Mutating a minibinder against a Mycobacteriales nucleotidyltransferase family protein

Target, a nucleotidyltransferase family protein from Mycobacteriales (possibly one domain of it): SVRAGLAEADRMRADYAVLHVIDTPDVGPAVVARVLGRAVSSGSGLARAYFGDRPGHPVVIARRHWPALLKRLSGDRGAGDYLRDRPDVENVECGDLAGGQDIDEP

Starting binder: SFLVYVWLYFRDGDDEDIEELVRYVREIAEEVFKFLKENGINVLGLIFKVSMKDEESREEFRRRVEEILFKIQREFNEQ

Backbone model:
Amino acid sequence: SVRAGLAEADRMRADYAVLHVIDTPDVGPAVVARVLGRAVSSGSGLARAYFGDRPGHPVVIARRHWPALLKRLSGDRGAGDYLRDRPDVENVECGDLAGGQDIDEP
Amino acid sequence: SFLVYVWLYFRDGDDEDIEELVRYVREIAEEVFKFLKENGINVLGLIFKVSMKDEESREEFRRRVEEILFKIQREFNEQ
């Protein structure tokens, strides 16, 4: 779970956490690098990938946000909700890096 | 000078080929170190975690990734 992962990241003294879903391989390593770089360069330390108007993964969260995020993870809330509630998140356009587009076609 | 924790997980909980995961980790690490170095950002290291149910596969993943990251980080620090 995200809670367990952030606890481990804290024990390892990480400065940023990258949460990435790997079930859809058309989001490649360049996307991860771009989003991480934007998070590191931002004042907020928060970034997530966008593909057009659709938010996606990865999401990057600086360590200073982890206590607040962990409080928000209680119940039915996830990391996406935390980012959605904040106006200072870097929304990183990654459509040019996502490879071929395949929207609901067999 | 940043230590980055990269957590990889599966939306549907499917098991995967560990070889594919290791290759994906290598590609991510290479791109991250390359891109951030080119932008003047010094990444101290990457830690990868994958959500797997099989403990033996998790240990093999950890071992393989640790070796890969050591080699990649050393190569970028030497440039």
């Amino acid at each position: 779970s995200v809670r367990a992962g952030l606890a481990e990241a804290d024990r390892m003294r990480a400065d940023y956490a990258v949460l990435h879903v790997i079930d859809t391989p058309d989001v490649g390593p360049a996307v991860v690098a771009r989003v991480l770089g934007r998070a590191v360069s931002s004042g907020s330390g928060l970034a997530r990938a966008y593909f057009g108007d659709r938010p996606g993964h990865p999401v990057v969260i600086a360590r200073r946000h982890w206590p607040a995020l962990l409080k928000r993870l209680s119940g039915d809330r996830g990391a996406g909700d935390y980012l959605r509630d904040r106006p200072d998140v870097e929304n990183v356009e990654c459509g040019d890096l996502a490879g071929g587009q395949d929207i609901d076609e067999p | 000078s940043f230590l980055v924790y990269v957590w990889l997980y599966f939306r549907d909980g499917d098991d995967e080929d560990i070889e594919e995961l290791v290759r994906y980790v290598r590609e991510i690490a290479e791109e991250v170190f390359k891109f951030l170095k080119e932008n003047g950002i010094n990444v101290l290291g990457l830690i990868f975690k994958v959500s797997m149910k099989d403990e033996e596969s998790r240990e093999e993943f950890r071992r393989r990734v640790e070796e890969i990251l050591f080699k990649i980080q050393r190569e970028f620090n030497e440039q």

All structures and binding effects described here were computed rather than measured.

1. Under Asp12 to Ser, Tyr24 to Phe and Leu36 to Ile in the binder, predicted affinity went down. Tyr24, in the first helix, had hydrogen-bonded to the target's His20 and Val27 backbone. Phe lacks the hydroxyl and kept only the packing, which plausibly cost affinity. Further along the helix, Ile36 lost touch with the target's Leu36, while Ser12, in a loop, added a hydrogen bond to the target's Asp23. The starting design remained the template for further mutations.

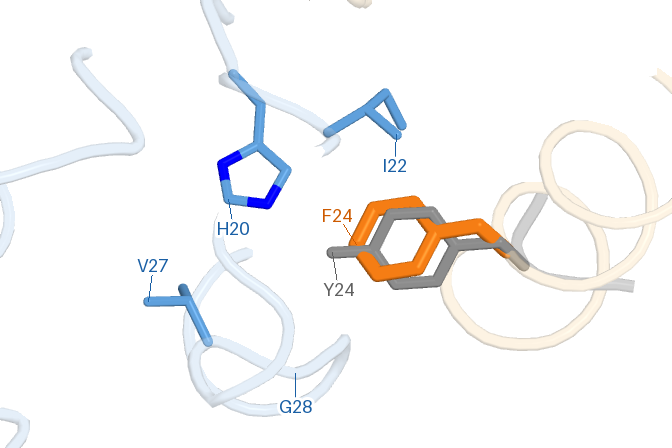
Tyr24 to Phe beside target His20, Ile22 and Val27, with the old side chain gray, the new one orange and target residues blue. Dashes in these pictures mark polar contacts in a single prediction; a bond that most other predictions lack is treated as absent in the text.

2. With Ser1 to Lys, Phe2 to Val and Ile41 to Gln, the binder appeared in the model to bind less tightly. Phe2, at the start of the first strand, had lain against the target's Asp15, Tyr16 and Val40, whereas the shorter Val reached only Tyr16, so lost coverage may have mattered. Position 1 still only grazed the target, and Gln41, in a loop, kept its contact with the target's Val40.

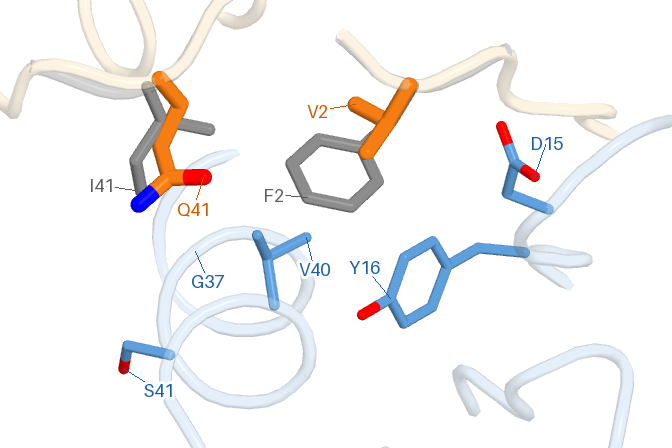
Phe2 to Val and Ile41 to Gln, with target Asp15, Tyr16 and Val40.

3. Following Leu3 to Phe, Asp12 to Glu and Leu36 to Phe, the binder was predicted to bind far less tightly. In the first strand, Phe3 lost Leu's packing on the target's Ala14 and its backbone pairing with Tyr16, suggesting that a ring fitted poorly there. Glu12 gave up the loop's backbone hydrogen bond to the target's Asp23. Phe36 reached the target's Val40 as well as Leu36, but the variant was dropped.

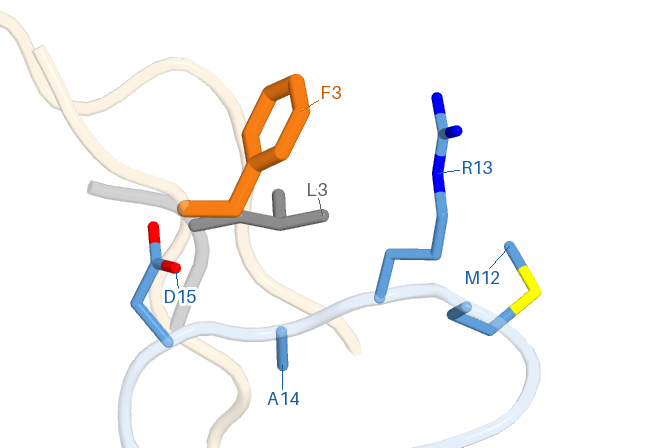
Leu3 to Phe, with target Met12, Ala14 and Asp15.

4. The variant carrying Ser1 to His, Val4 to Leu and Leu21 to Trp had a much lower computed affinity than the template. Leu4, in the first strand, still touched the target's Tyr16 and Leu36, Trp21 in the first helix still touched its Ile22, and His1 stayed peripheral. The binder's Arg11 and Val32 lost some packing. Crowding by the larger side chains was possible, but the contacts did not explain so large a drop.

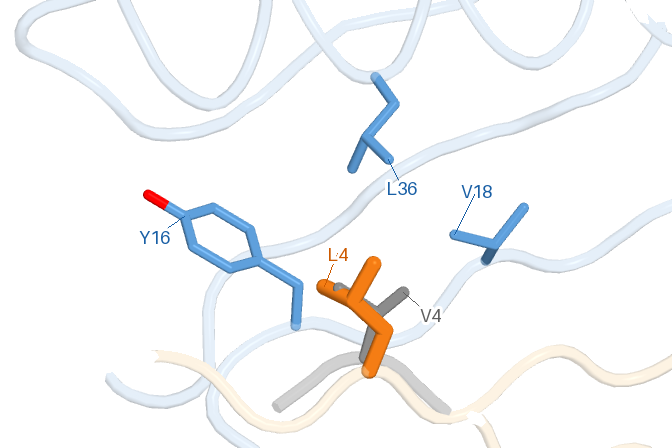
Val4 to Leu, with target Tyr16, Val18 and Leu36.

5. When Phe10 to Leu, Tyr24 to His and Glu31 to Asp were applied, binding was expected to weaken sharply. No reliable bound arrangement emerged, so the new contacts were unknown. In the template, the loop residue Phe10 had rested on the target's Ile22 and Asp23, and Glu31 in the first helix on its Pro29 and Ala30. All three replacements were smaller, and His may have been too short to reproduce Tyr24's hydrogen bonds.

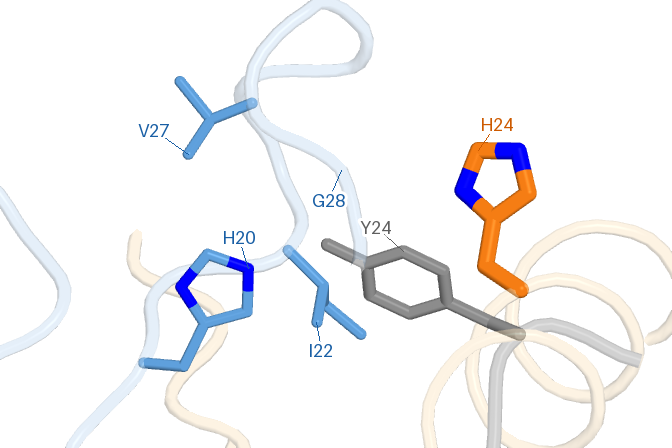
Tyr24 to His, with target His20, Ile22 and Val27.

6. Modeling suggested that, upon Glu31 to Gly, Phe35 to Trp and Ile47 to Lys, the binder lost much of its affinity. Gly31 left the target's Pro29 and Ala30 almost uncovered, and glycine also tends to destabilize helices. One turn along, Trp35 kept the target's Ala33 but lost Arg34. Lys47, in the second strand, still met the target's Met12, though it placed a charge beside that nonpolar side chain.

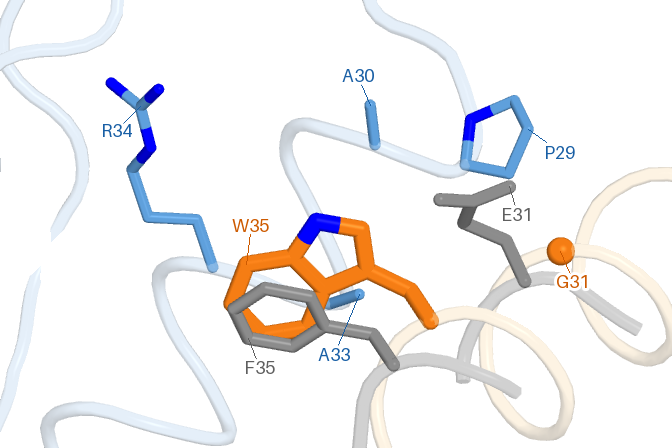
Phe35 to Trp and Glu31 to Gly, with target Pro29, Ala30, Ala33 and Arg34.

7. Under Tyr5 to Asn, Val6 to Ile and Lys49 to Gly, predicted affinity held about steady. The target's Glu8 lost both its hydrogen bond from Tyr5 and its salt bridge with Lys49 of the second strand. However, Asn5 preserved the first strand's backbone pairing with the target's Tyr16 and Val18, and Ile6 still packed against Val18. The binder's Trp7 also found new contacts with the target's Ser1, Ala4 and Glu8, which may have compensated. The template was unchanged.

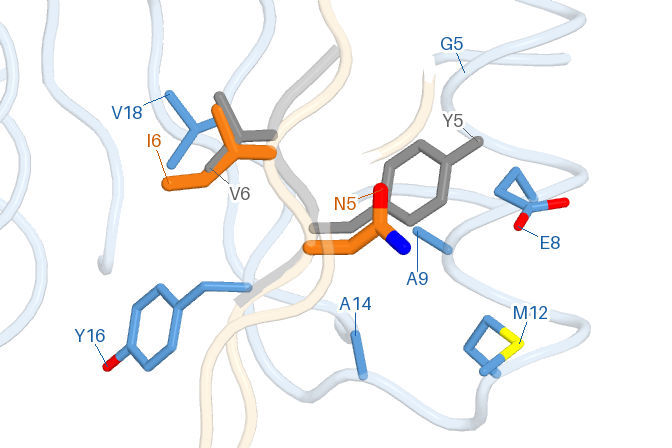
Tyr5 to Asn and Val6 to Ile, with target Glu8, Ala9, Tyr16 and Val18.

8. With Tyr9 to Gln, Asp12 to Pro and Phe35 to Glu, the binder appeared in the model to bind more tightly. Gln9, at the end of the first strand, kept the backbone bonds to the target's His20 and Ile22. Pro12 made no lasting contact, but it removed a negative charge near the target's Asp23 and may have stiffened the loop. Charge relief was not a sure explanation, since the Ser12 variant had fared worse. Glu35 stayed on the target's Ala33, and the binder's Val32 gained contact with the target's Leu36. All three mutations were carried into a new template.

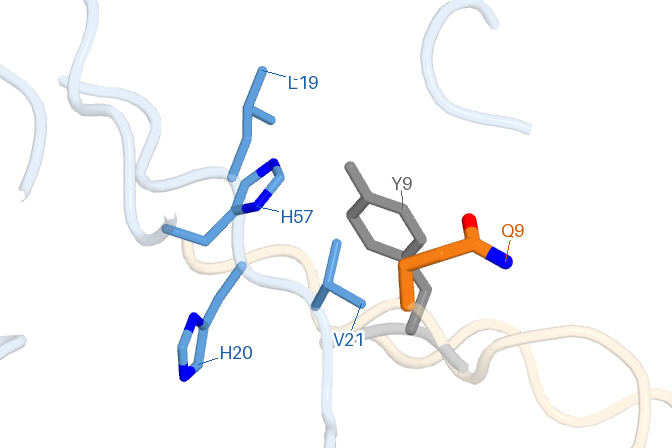
Tyr9 to Gln, with target Leu19, His20 and Val21.

9. Following Phe2 to Arg, Trp7 to Tyr and Asn39 to Gln, the binder was predicted to bind more tightly than the template. Asn39, late in the first helix, had made no stable contact, whereas the longer Gln reached the target's Gly37 and hydrogen-bonded to its backbone. In the first strand, Tyr7 gave up packing on the target's Leu19 but bonded to the Ser1 backbone. Arg2 lost the target's Val40 yet still covered Asp15 and Tyr16, bringing a positive charge near the aspartate. Any of these could have helped, and the variant became the template.

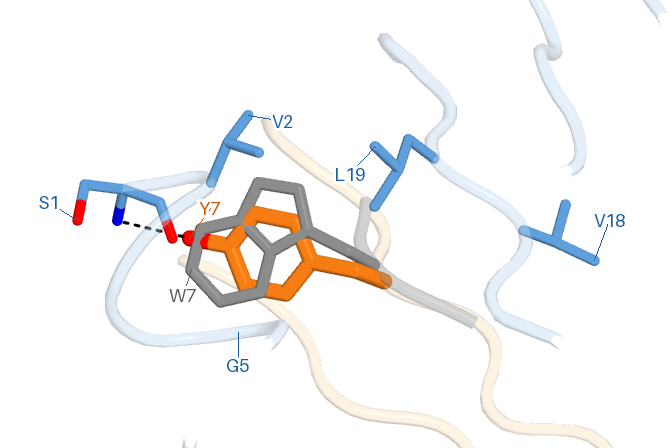
Trp7 to Tyr, with target Ser1, Val18 and Leu19.

10. The variant with Leu3 to Trp, Tyr24 to Val and Ile47 to Val had a far lower computed affinity than the template. Val24 was too short to keep Tyr's hydrogen bonds or its packing on the target's His20, Gly28 and Pro29. Trp3, like Phe before it, lost the target's Ala14, again suggesting that the site suited an aliphatic side chain. Val47 still touched the target's Met12.

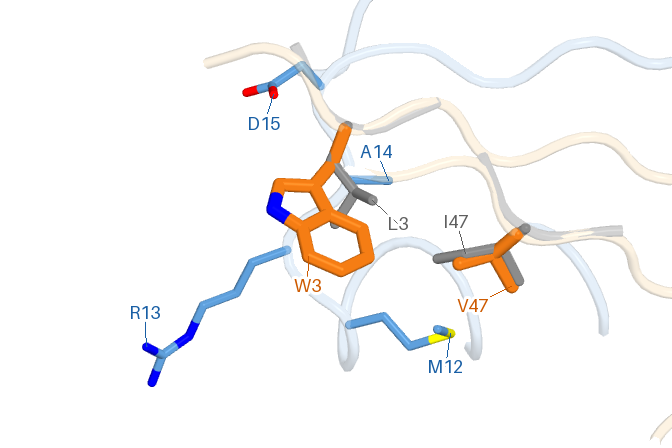
Leu3 to Trp and Ile47 to Val, with target Met12, Ala14 and Asp15.

11. When Gln9 to Met, Phe10 to Leu and Glu59 to Arg were applied, binding was expected to weaken greatly. Met9 picked up the target's Leu19 but lost the backbone bond to Ile22, and at the strand's other end Arg2 left the target's Asp15 and Tyr16. The strand pairing may therefore have loosened. Leu10 still touched the target's Ile22, and position 59, in the second helix, made no steady contact in either form.

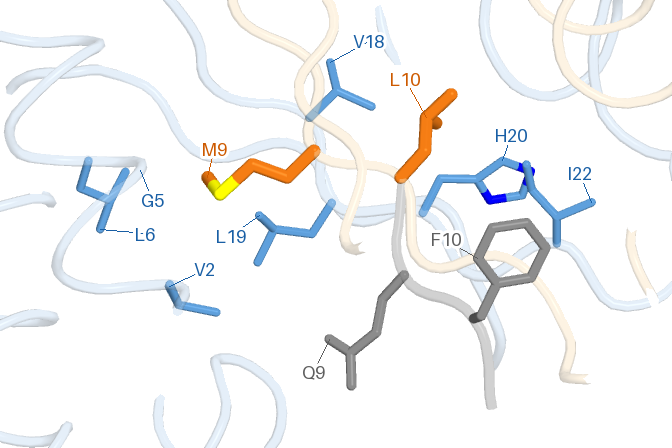
Gln9 to Met and Phe10 to Leu, with target Leu19, His20 and Ile22 and the old binder overlaid on the new pose.

12. Modeling suggested that, upon Tyr24 to Arg, Glu35 to Ser and Lys49 to Glu, the binder lost a great deal of affinity. It also moved on the target. Arg24 reproduced none of Tyr's hydrogen bonds, and the small Ser35 only brushed the target's Ala33. Glu49 lost the salt bridge to the target's Glu8 and bonded to the Ser1 backbone instead, perhaps pushed away by the like charge.

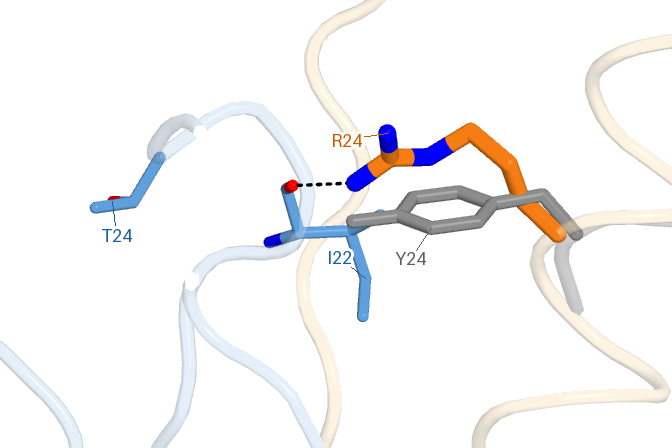
Tyr24 to Arg, with target Ile22 and Thr24 and the old binder overlaid on the new pose.

13. Under Arg2 to His, Glu35 to Trp and Gln39 to His, predicted affinity went down. His2 traded the target's Asp15 for Val40, and His39 lost both the packing and the hydrogen bond at the target's Gly37. Trp35 touched the same target residues as Glu had, Ala33 and Gly37. The contacts thus pointed to positions 2 and 39, where long, flexible polar side chains may have reached their partners more easily.

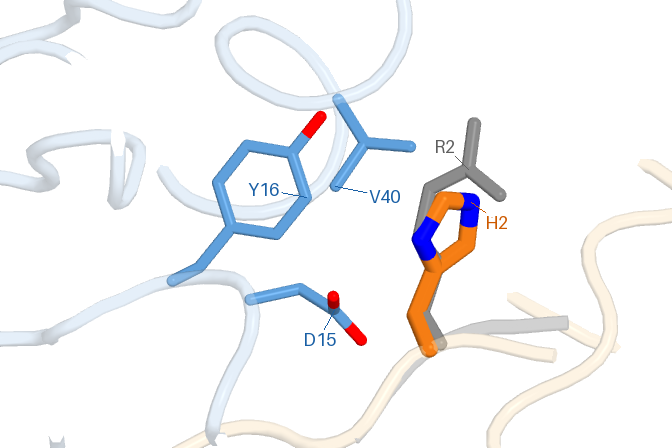
Arg2 to His, with target Asp15, Tyr16 and Val40.

14. With Ile28 to Trp, Val32 to Gln and Gln39 to Tyr, the binder appeared in the model to bind far less tightly. Its Ile28 and Val32 had formed a compact nonpolar patch on the first helix, against the target's Pro29, Val32, Ala33 and Leu36. In a shifted pose, Trp28 lay on the target's His20 and Ile22, Gln32 made only glancing contact, and Tyr39 moved to the target's Ala30 and Ala33. Bulk and polarity in this close packing probably displaced the helix.

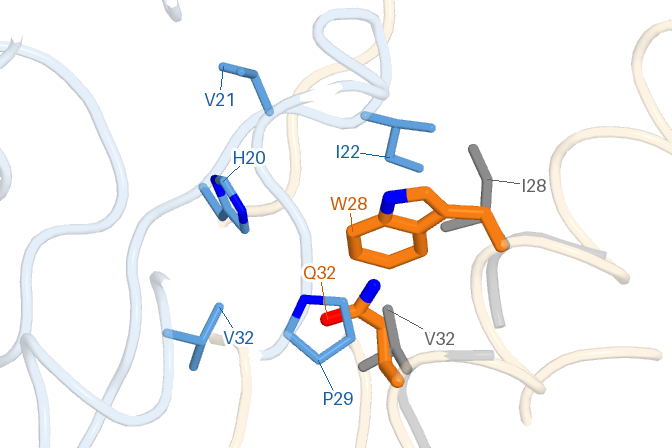
Ile28 to Trp and Val32 to Gln, with target His20, Ile22, Pro29 and Val32 and the old binder overlaid on the new pose.

15. Following Ile28 to Phe, Val32 to Leu and Leu36 to Lys, the binder was predicted to bind much less tightly. The complex could not be modeled with confidence. The mutations enlarged two residues on the helix's packing face and put a charge where the binder's Leu36 had met the target's Val40. Either crowding or a partly buried charge could have been responsible.

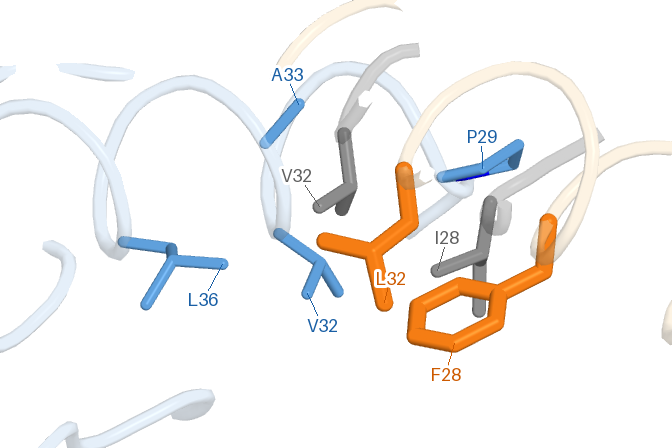
Ile28 to Phe and Val32 to Leu, with target Pro29, Val32, Ala33 and Leu36.

16. The variant bearing Tyr7 to Phe, Ile28 to Asn and Glu31 to Gln had a much lower computed affinity than the template. Again there was no dependable pose. Phe7 lacked the hydroxyl available for bonding to the target's Ser1, and Asn28 put a polar group where Ile had packed on the target's Pro29 and Val32. Gln31 was chemically a milder change, though its effect could not be separated.

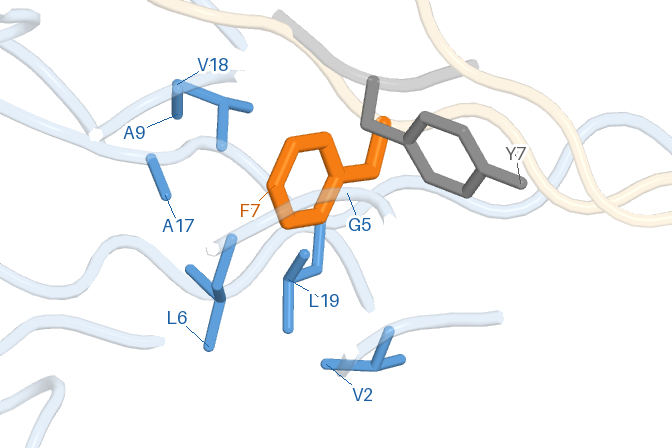
Tyr7 to Phe, with target Gly5, Val18 and Leu19.

17. When Tyr5 to Ile, Ile28 to Phe and Lys49 to Met were applied, binding was expected to weaken markedly. The pose shifted, and Phe28 lost the target's Val32 while touching its Gly28 and Pro29. Ile5 kept its backbone pairing and packed on the target's Ala9, Met12 and Ala14, but neither it nor Met49 could bond to the target's Glu8. Because variant 7 had tolerated losing those bonds, the ring at position 28 was the likelier cause.

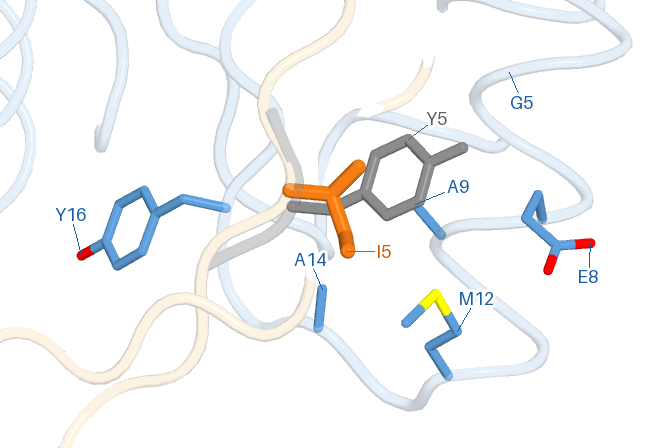
Tyr5 to Ile, with target Glu8, Ala9, Met12 and Ala14.

The best design overall was variant 9, which combined Phe2 to Arg, Trp7 to Tyr, Tyr9 to Gln, Asp12 to Pro, Phe35 to Glu and Asn39 to Gln. It was predicted to bind more tightly than the starting design, through a confidently modeled interface.

Final binder: SRLVYVYLQFRPGDDEDIEELVRYVREIAEEVFKELKEQGINVLGLIFKVSMKDEESREEFRRRVEEILFKIQREFNEQ

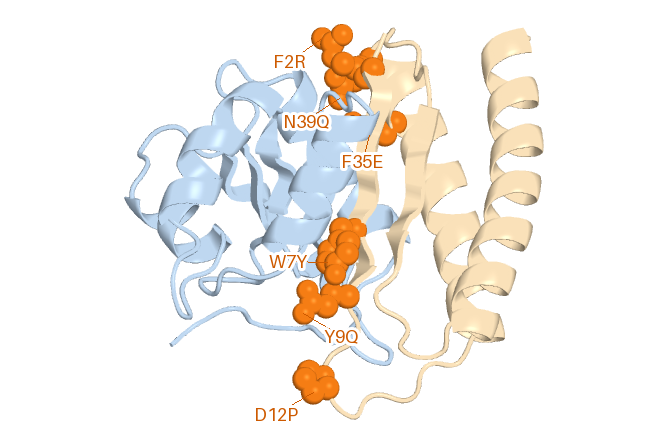
The final complex, with the target pale blue, the binder pale orange and the side chains that differ from the start as orange spheres.

Mutations always came in groups, so preferences at single positions remain inferences. The predictions favored a binder strand whose residues 3, 5, 7 and 9 paired through the backbone with the target's Asp15 to Ile22. Along it they favored Leu rather than a ring at position 3, a small Val4, and Phe10 just beyond its end. The bonds from Tyr5 and Lys49 to the target's Glu8 seemed more negotiable.

On the binder's first helix, the predictions favored Tyr24, whose ring and hydroxyl together suited the target's His20 and Val27 backbone. They also favored compact, nonpolar Ile28, Val32 and Leu36 against the target's surface from Pro29 to Val40, flanked by Glu31. Around the edges, the favored set was a long, positive Arg2 near the target's Asp15, hydrogen-bonding Tyr7 and Gln39 at its Ser1 and Gly37, and Gln9, Pro12 and Glu35. The predictions argued against replacing Tyr24, putting bulky or polar groups at positions 28 and 32, keeping an acidic residue at position 12, or disturbing the strand pairing.